# Mutating a minibinder against PAI 1

The site on the bacterial protease synthase and sporulation negative regulatory protein PAI 1 posed a problem of mixed chemistry. Aromatic and aliphatic side chains lay among acidic residues and backbone polar groups, so a binder had to cover greasy surface without stranding polar atoms away from water.

Target sequence: MENFLIKECSLEDIEKIKYISEKTFYETFSNENTKEDMENYLKENFSYGQIESEMKNNGSRFYIVKNNEEVVAYMKLNFDKAQTEIGHNNTLEVQRIYVLQEYKSKHIGKMLMKKATEIGENNNLNYIWLGVWEQNINAIKFYEKQGFEKFDTHIFKLGEDEQTDNLMKLIL

Starting minibinder, 68 residues: MKRRFTQEELLAIADELMSAFSEREKEQFRDFLIDYLEENAGGGLDFESPEAARQAVKMMVLAKFPRQ

Predicted complex (target, then binder):
């Protein structure tokens, strides 16, 4: 029987964060890379030292979702200087929100977003904001149902790859 | 067959790849890469080619600034 629970992470959860970060990264990029290349990328990007550094940043918060003992999703929230863009005073950014492919369509994303909203409200923040690829229609519809509205765009250009992201916010 | 790419070379690759990123994002990634290379790799990484190095740095950027 499925039993989904959210946990705010501390450093004792570093293994769980490493696991879910690596697995969601693998799901995203495995089709484009050899197994050997993926293993190297995971080693380079998800060392304990790097994850520990991110978790020790007082401006960031990590949450996992467990189905019984299995970690199936995670979320990273950024406050103040930990945010990826300046100009968002007294807000929080949802920088990472990932659910394992097998567990999509089980309302886990909604559960995580409700947690983010509660945090923003409890801390009297002005708004919650995030970026989402303009062609990710399902995600945009999901955010609109939560009350988010587009307020800007950001060009995601990485080398030759160029895509437009919508910046969306939920005024609290 | 691999050759060592220095911290300076890898940062230059990152700067080129991230030319359109915000200054804060570029600073965050530069700090991450410097810390990673000093702590885990002795100031550099070995790759078969400049193309392999570029792809590896690209994947590092995607891991730090993932997309939804």
């Amino acid at each position: 029987m499925e039993n989904f629970l959210i946990k705010e992470c501390s450093l004792e959860d570093i293994e769980k964060i490493k696991y879910i970060s690596e697995k969601t990264f693998y799901e995203t990029f495995s089709n484009e890379n050899t197994k050997e290349d993926m293993e190297n990328y995971l080693k380079e990007n998800f060392s304990y030292g790097q994850i520990e550094s991110e978790m020790k940043n007082n401006g960031s918060r990590f949450y996992i979702v467990k189905n019984n003992e299995e970690v199936v999703a995670y979320m990273k929230l950024n406050f103040d200087k930990a945010q990826t863009e300046i100009g968002h005073n007294n807000t929080l950014e949802v920088q990472r929100i990932y659910v394992l492919q097998e567990y999509k369509s089980k309302h886990i994303g909604k559960m995580l977003m409700k947690k983010a909203t509660e945090i923003g409200e409890n801390n009297n923040l002005n708004y919650i904001w995030l970026g989402v690829w303009e062609q990710n229609i399902n995600a945009i519809k999901f955010y609109e149902k939560q009350g988010f509205e587009k307020f800007d765009t950001h060009i995601f250009k990485l080398g030759e790859d160029e895509q437009t992201d919508n910046l969306m916010k939920l005024i609290l | 067959m691999k050759r060592r790419f220095t911290q300076e070379e890898l940062l230059a690759i990152a700067d080129e790849l991230m030319s359109a990123f915000s200054e804060r994002e570029k600073e965050q990634f530069r700090d991450f890469l410097i810390d990673y290379l000093e702590e885990n790799a002795g100031g550099g990484l070995d790759f078969e080619s400049p193309e392999a190095a570029r792809q590896a740095v690209k994947m590092m950027v995607l891991a730090k600034f993932p997309r939804q």

All structures and effects described here are predictions from a model, and none was tested in the laboratory. Each design added a mutation to the incumbent, the best binder up to that point.

1. Tyr36, in the binder's second helix, lay against target Glu44 and Gln50. When Tyr36 to Leu was introduced, the predicted complex was about as tight as the incumbent's. Leucine met target Tyr41, Asn45 and Phe46 as the binder shifted, apparently an even trade, and the mutation was not kept.

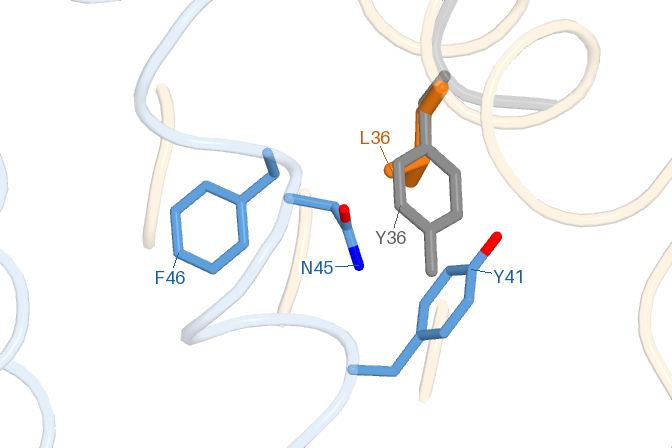
Tyr36 (gray, overlaid on the new pose) to Leu (orange), with target Tyr41, Asn45 and Phe46 in blue. Each close-up shows one of several predicted models, with close polar atoms joined by dashes; some don't hold up in repeat predictions, and the text doesn't count them.

2. Consider Phe65 to Leu, in the binder's C-terminal tail, where the ring touched target Thr84. Predicted affinity was lowered, so phenylalanine stayed. The binder moved, and leucine reached target Phe156 while binder Leu62 lost it. The larger ring may have helped seat the tail.

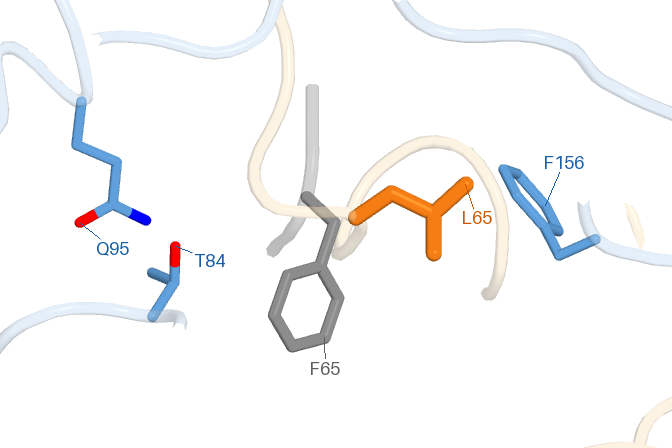
Phe65 to Leu, with target Thr84, Gln95 and Phe156.

3. Let's talk about Pro66 to Arg, at a tail position that rested on target Arg96 and Tyr98. It left predicted binding much the same and was set aside. Arginine only grazed target Tyr98, Phe156 and Gln163, but the shifted binder paired its Arg67 with target Glu85, perhaps in compensation.

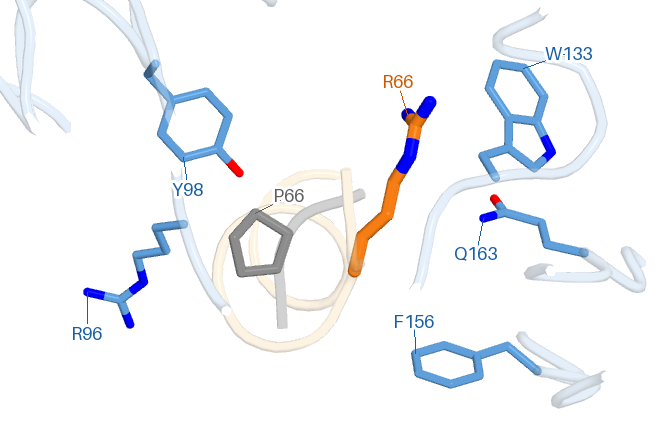
Pro66 to Arg, with target Arg96, Tyr98, Phe156 and Gln163.

4. Binder Tyr36 still contacted target Glu44 and Gln50. When Tyr36 to Phe removed its hydroxyl, the modelled complex was neither tighter nor weaker. The ring held on to Glu44 alone, suggesting that the hydroxyl added little. The incumbent remained.

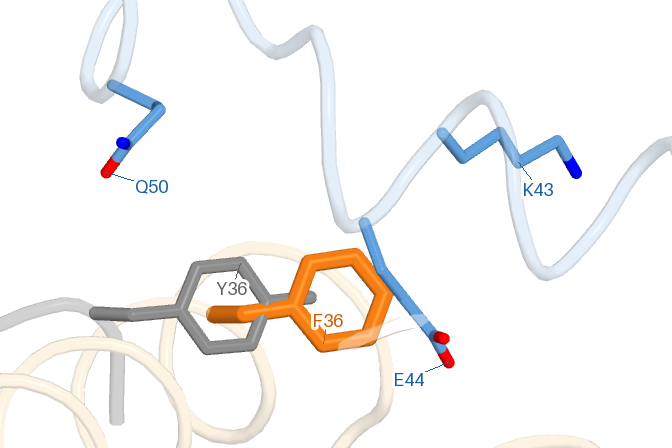
Tyr36 to Phe, with target Lys43, Glu44 and Gln50.

5. Consider Arg24 to Ser, in the binder's second helix. Arginine hydrogen-bonded to the backbone of target Lys81 and lay along Thr84, Glu85 and Ile86. Computed affinity was essentially unchanged, and serine was not adopted. It found no lasting contact in the shifted complex, so arginine's interactions seemed to bring little net benefit.

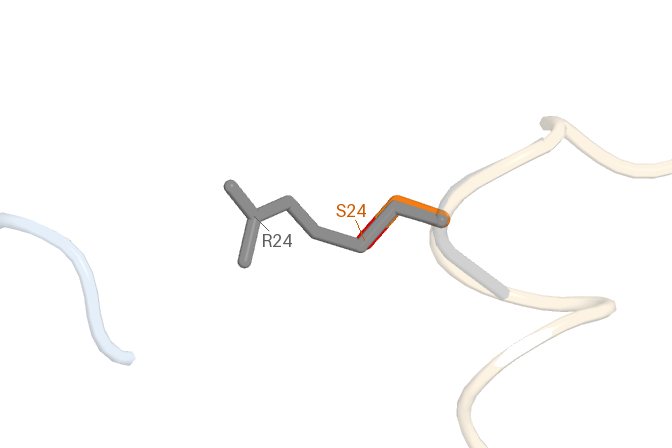
Arg24 to Ser, with the old binder overlaid on the new pose.

6. Let's look at Arg67 to Leu. This tail arginine touched target Trp133 and Phe156, hydrogen-bonded to Gln163 and formed a salt bridge with Asp165. The mutation greatly hurt predicted binding and was rejected. The binder could not be placed reliably, so the loss of polar anchoring was only a plausible explanation.

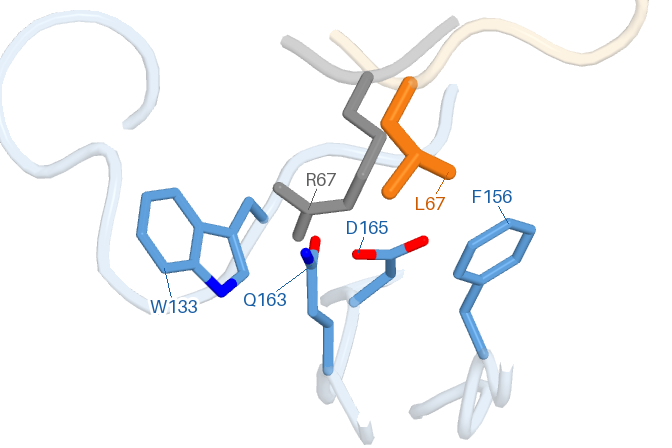
Arg67 to Leu, with target Trp133, Phe156, Gln163 and Asp165.

7. Lys64, ending the binder's third helix, paired with target Glu54, bonded through its backbone to Gln95 and sat near the positive Arg96. When Lys64 to Glu reversed its charge, the predicted complex was about equally tight. Glutamate touched target Gln50 and its backbone bonded to Arg96, so relieved repulsion may have offset the lost salt bridge. Lysine stayed.

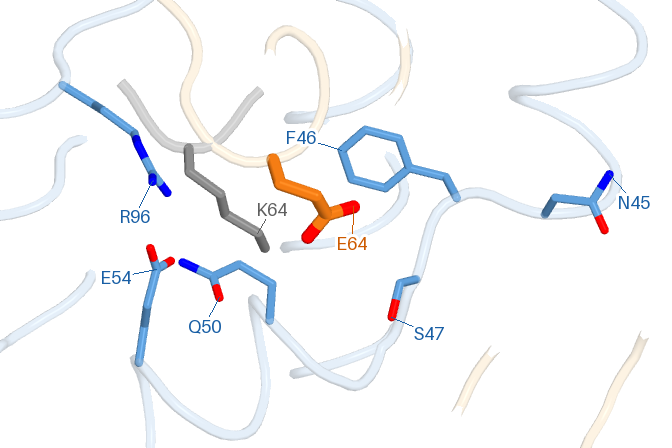
Lys64 to Glu, with target Gln50, Glu54 and Arg96.

8. Consider Arg24 to Ala, which trimmed the binder side chain that reached target Lys81 and Thr84 through Ile86. Predicted affinity was neither raised nor lowered, leaving the incumbent in place. The binder shifted and alanine had no stable partner, again suggesting that arginine was dispensable.

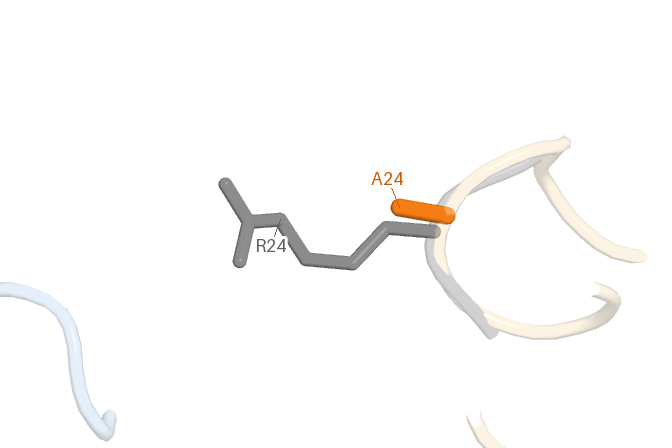
Arg24 to Ala, with the old binder overlaid on the new pose.

9. Let's talk about Tyr36 to Asp, which put an acid where the binder's ring met target Glu44 and Gln50. It made no clear difference to modelled binding and was not kept. Aspartate sat near the like-charged Glu44, and the contacts did not explain why this was tolerated.

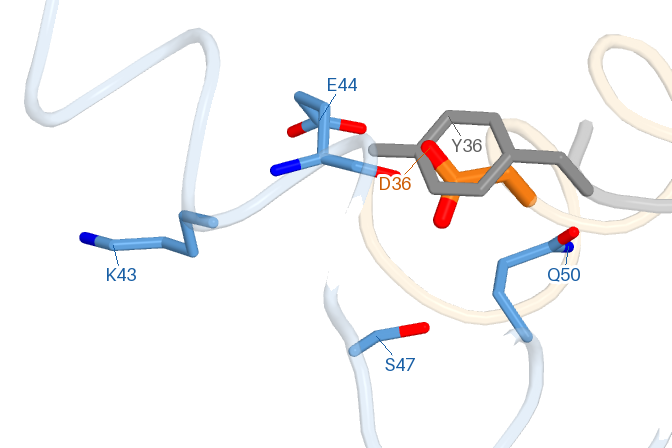
Tyr36 to Asp, with target Lys43, Glu44, Ser47 and Gln50.

10. Leu17, in the binder's first helix, shared a backbone-to-backbone hydrogen bond with target Gly159. When Leu17 to Ile was introduced, the predicted complex was weaker, so leucine remained. Isoleucine kept the bond and added contact with target Leu158, but the binder shifted. Branching next to the backbone may have suited this helix less well.

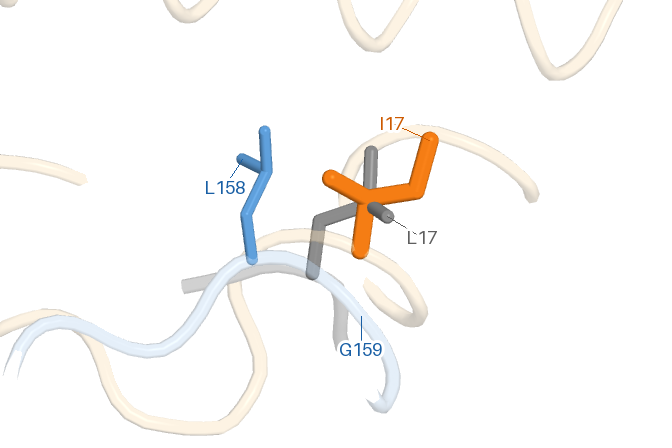
Leu17 to Ile, with target Leu158 and Gly159.

11. Consider Gln68 to Ser, at the binder's C-terminus. Glutamine hydrogen-bonded to target Tyr143 and the backbones of Gly131 and Trp133, and touched Val132. Computed affinity fell, and the mutation was dropped. No dependable bound arrangement emerged, though serine was plausibly too short to reach the same partners.

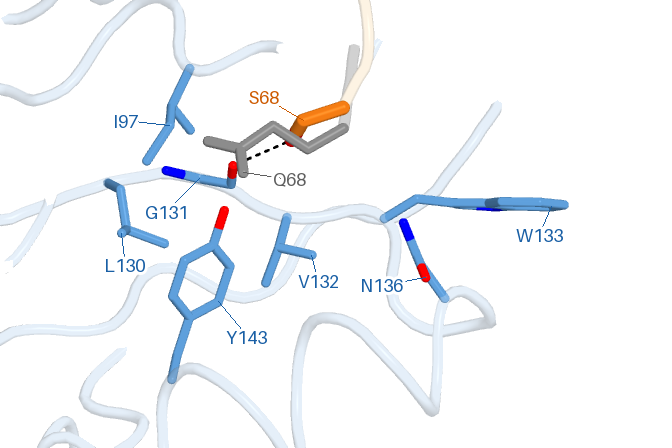
Gln68 to Ser, with target Gly131, Val132, Trp133 and Tyr143.

12. Let's turn to Arg24 to Val, where the binder's arginine bonded to target Lys81 and covered Thr84 through Ile86. It helped predicted binding, and this design became the incumbent. Valine sat against Thr84, while binder Tyr36 and Leu45 gained target Phe46 and binder Met59 gained target Met38, at the cost of some other contacts. A compact nonpolar group probably offered packing that serine and alanine lacked, without the cost of ordering a flexible arginine.

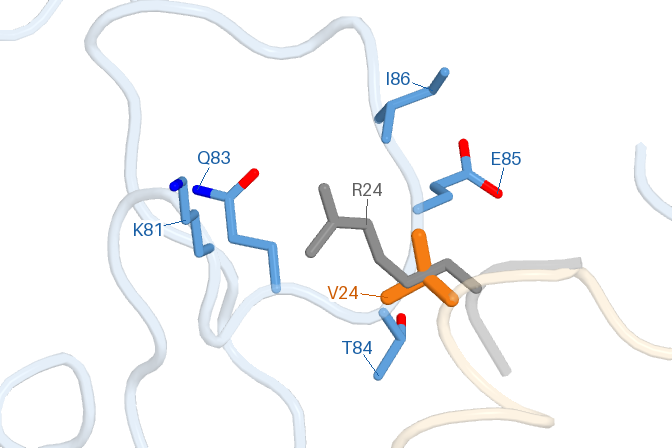
Arg24 to Val, with target Lys81, Thr84, Glu85 and Ile86.

13. In the new incumbent, Arg67 touched target Phe156 and Gln163, paired with Asp165 and bonded through its backbone to Tyr98. When Arg67 to Leu was introduced here, the modelled complex was much weaker, and arginine stayed. Leucine preserved the Phe156 and Gln163 contacts but neither polar link, suggesting that nonpolar bulk alone was insufficient.

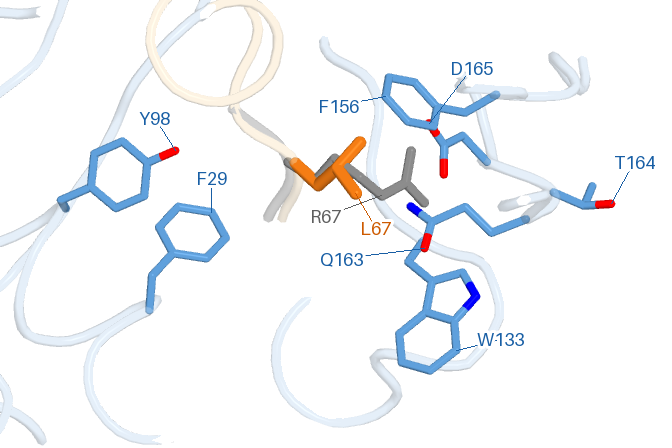
Arg67 to Leu, with target Tyr98, Phe156, Gln163 and Asp165.

14. Consider Glu25 to Lys, beside binder Val24, where glutamate leaned on target Thr84. Predicted affinity was raised, and Lys25 joined Val24 in the incumbent. Lysine kept the Thr84 contact, hydrogen-bonded to its backbone and formed a salt bridge with target Glu85. Binder Ser22 also moved its hydrogen bond from Thr84 to Glu85. A positive charge likely suited this acidic loop better than a negative one.

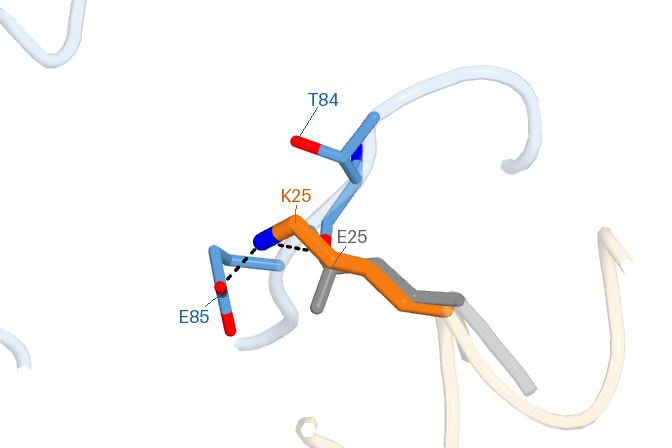
Glu25 to Lys, with target Thr84 and Glu85.

15. Let's talk about Val24 to Trp, where the binder's valine now nestled against target Thr84 and Ile86. It hurt predicted binding severely, so valine was retained. Tryptophan touched only Thr84, and binder Ser22 and Gln28 lost their hydrogen bonds to target Glu85 and Gln83, respectively. The large ring probably crowded the loop.

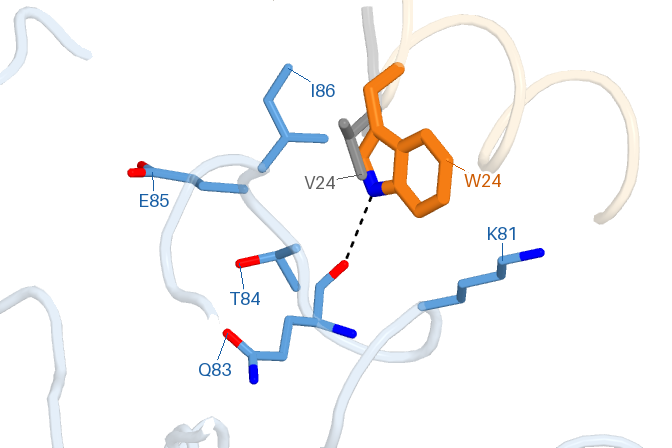
Val24 to Trp, with target Gln83, Thr84, Glu85 and Ile86.

16. Met59, in the binder's third helix, sat among target Phe25, Asp37, Met38 and Tyr41. When Met59 to Phe was introduced, the computed complex was about as tight as before. The ring kept those neighbours and added target Phe29, but methionine apparently filled the space adequately, and it stayed.

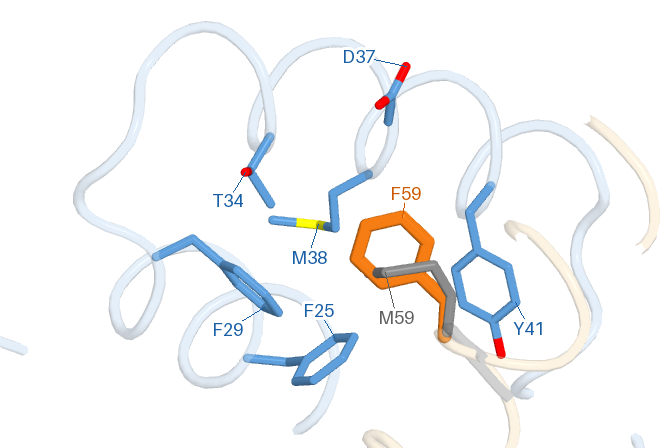
Met59 to Phe, with target Phe25, Phe29, Asp37, Met38 and Tyr41.

The best design combined Arg24 to Val with Glu25 to Lys. It had a confidently modelled interface and was predicted to bind far better than the starting minibinder.

Final sequence: MKRRFTQEELLAIADELMSAFSEVKKEQFRDFLIDYLEENAGGGLDFESPEAARQAVKMMVLAKFPRQ

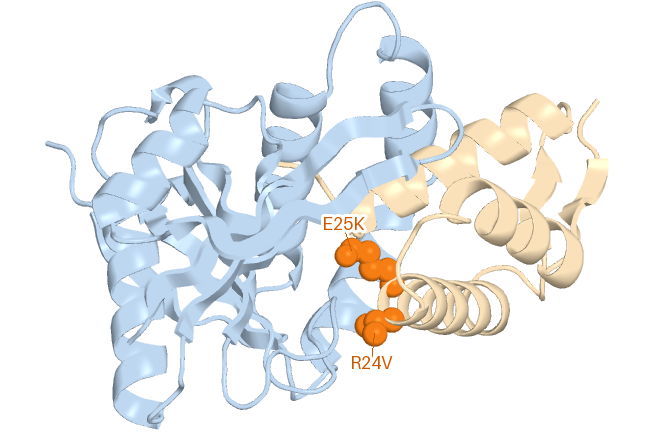
The final complex, with the target in pale blue, the binder in pale orange and its Val24 and Lys25 side chains as orange spheres.

Facing the target loop from Thr84 to Ile86, the predictions favored a compact nonpolar side chain at binder position 24 and a positive one at 25. In the binder's tail, they favored aromatic Phe65 and the long polar side chains of Arg67 and Gln68, which reached target Gln163 and Tyr143, respectively. Binder Met59, Met60, Leu62 and Ala63 covered the target's aromatic helical surface, although only position 59 was varied, and it accepted a ring. Binder positions 36, 64 and 66 tolerated the replacements tried without gaining from them. The predictions argued against isoleucine at 17, leucine at 65 and serine at 68, and most strongly against bulky tryptophan at 24 or nonpolar leucine at 67.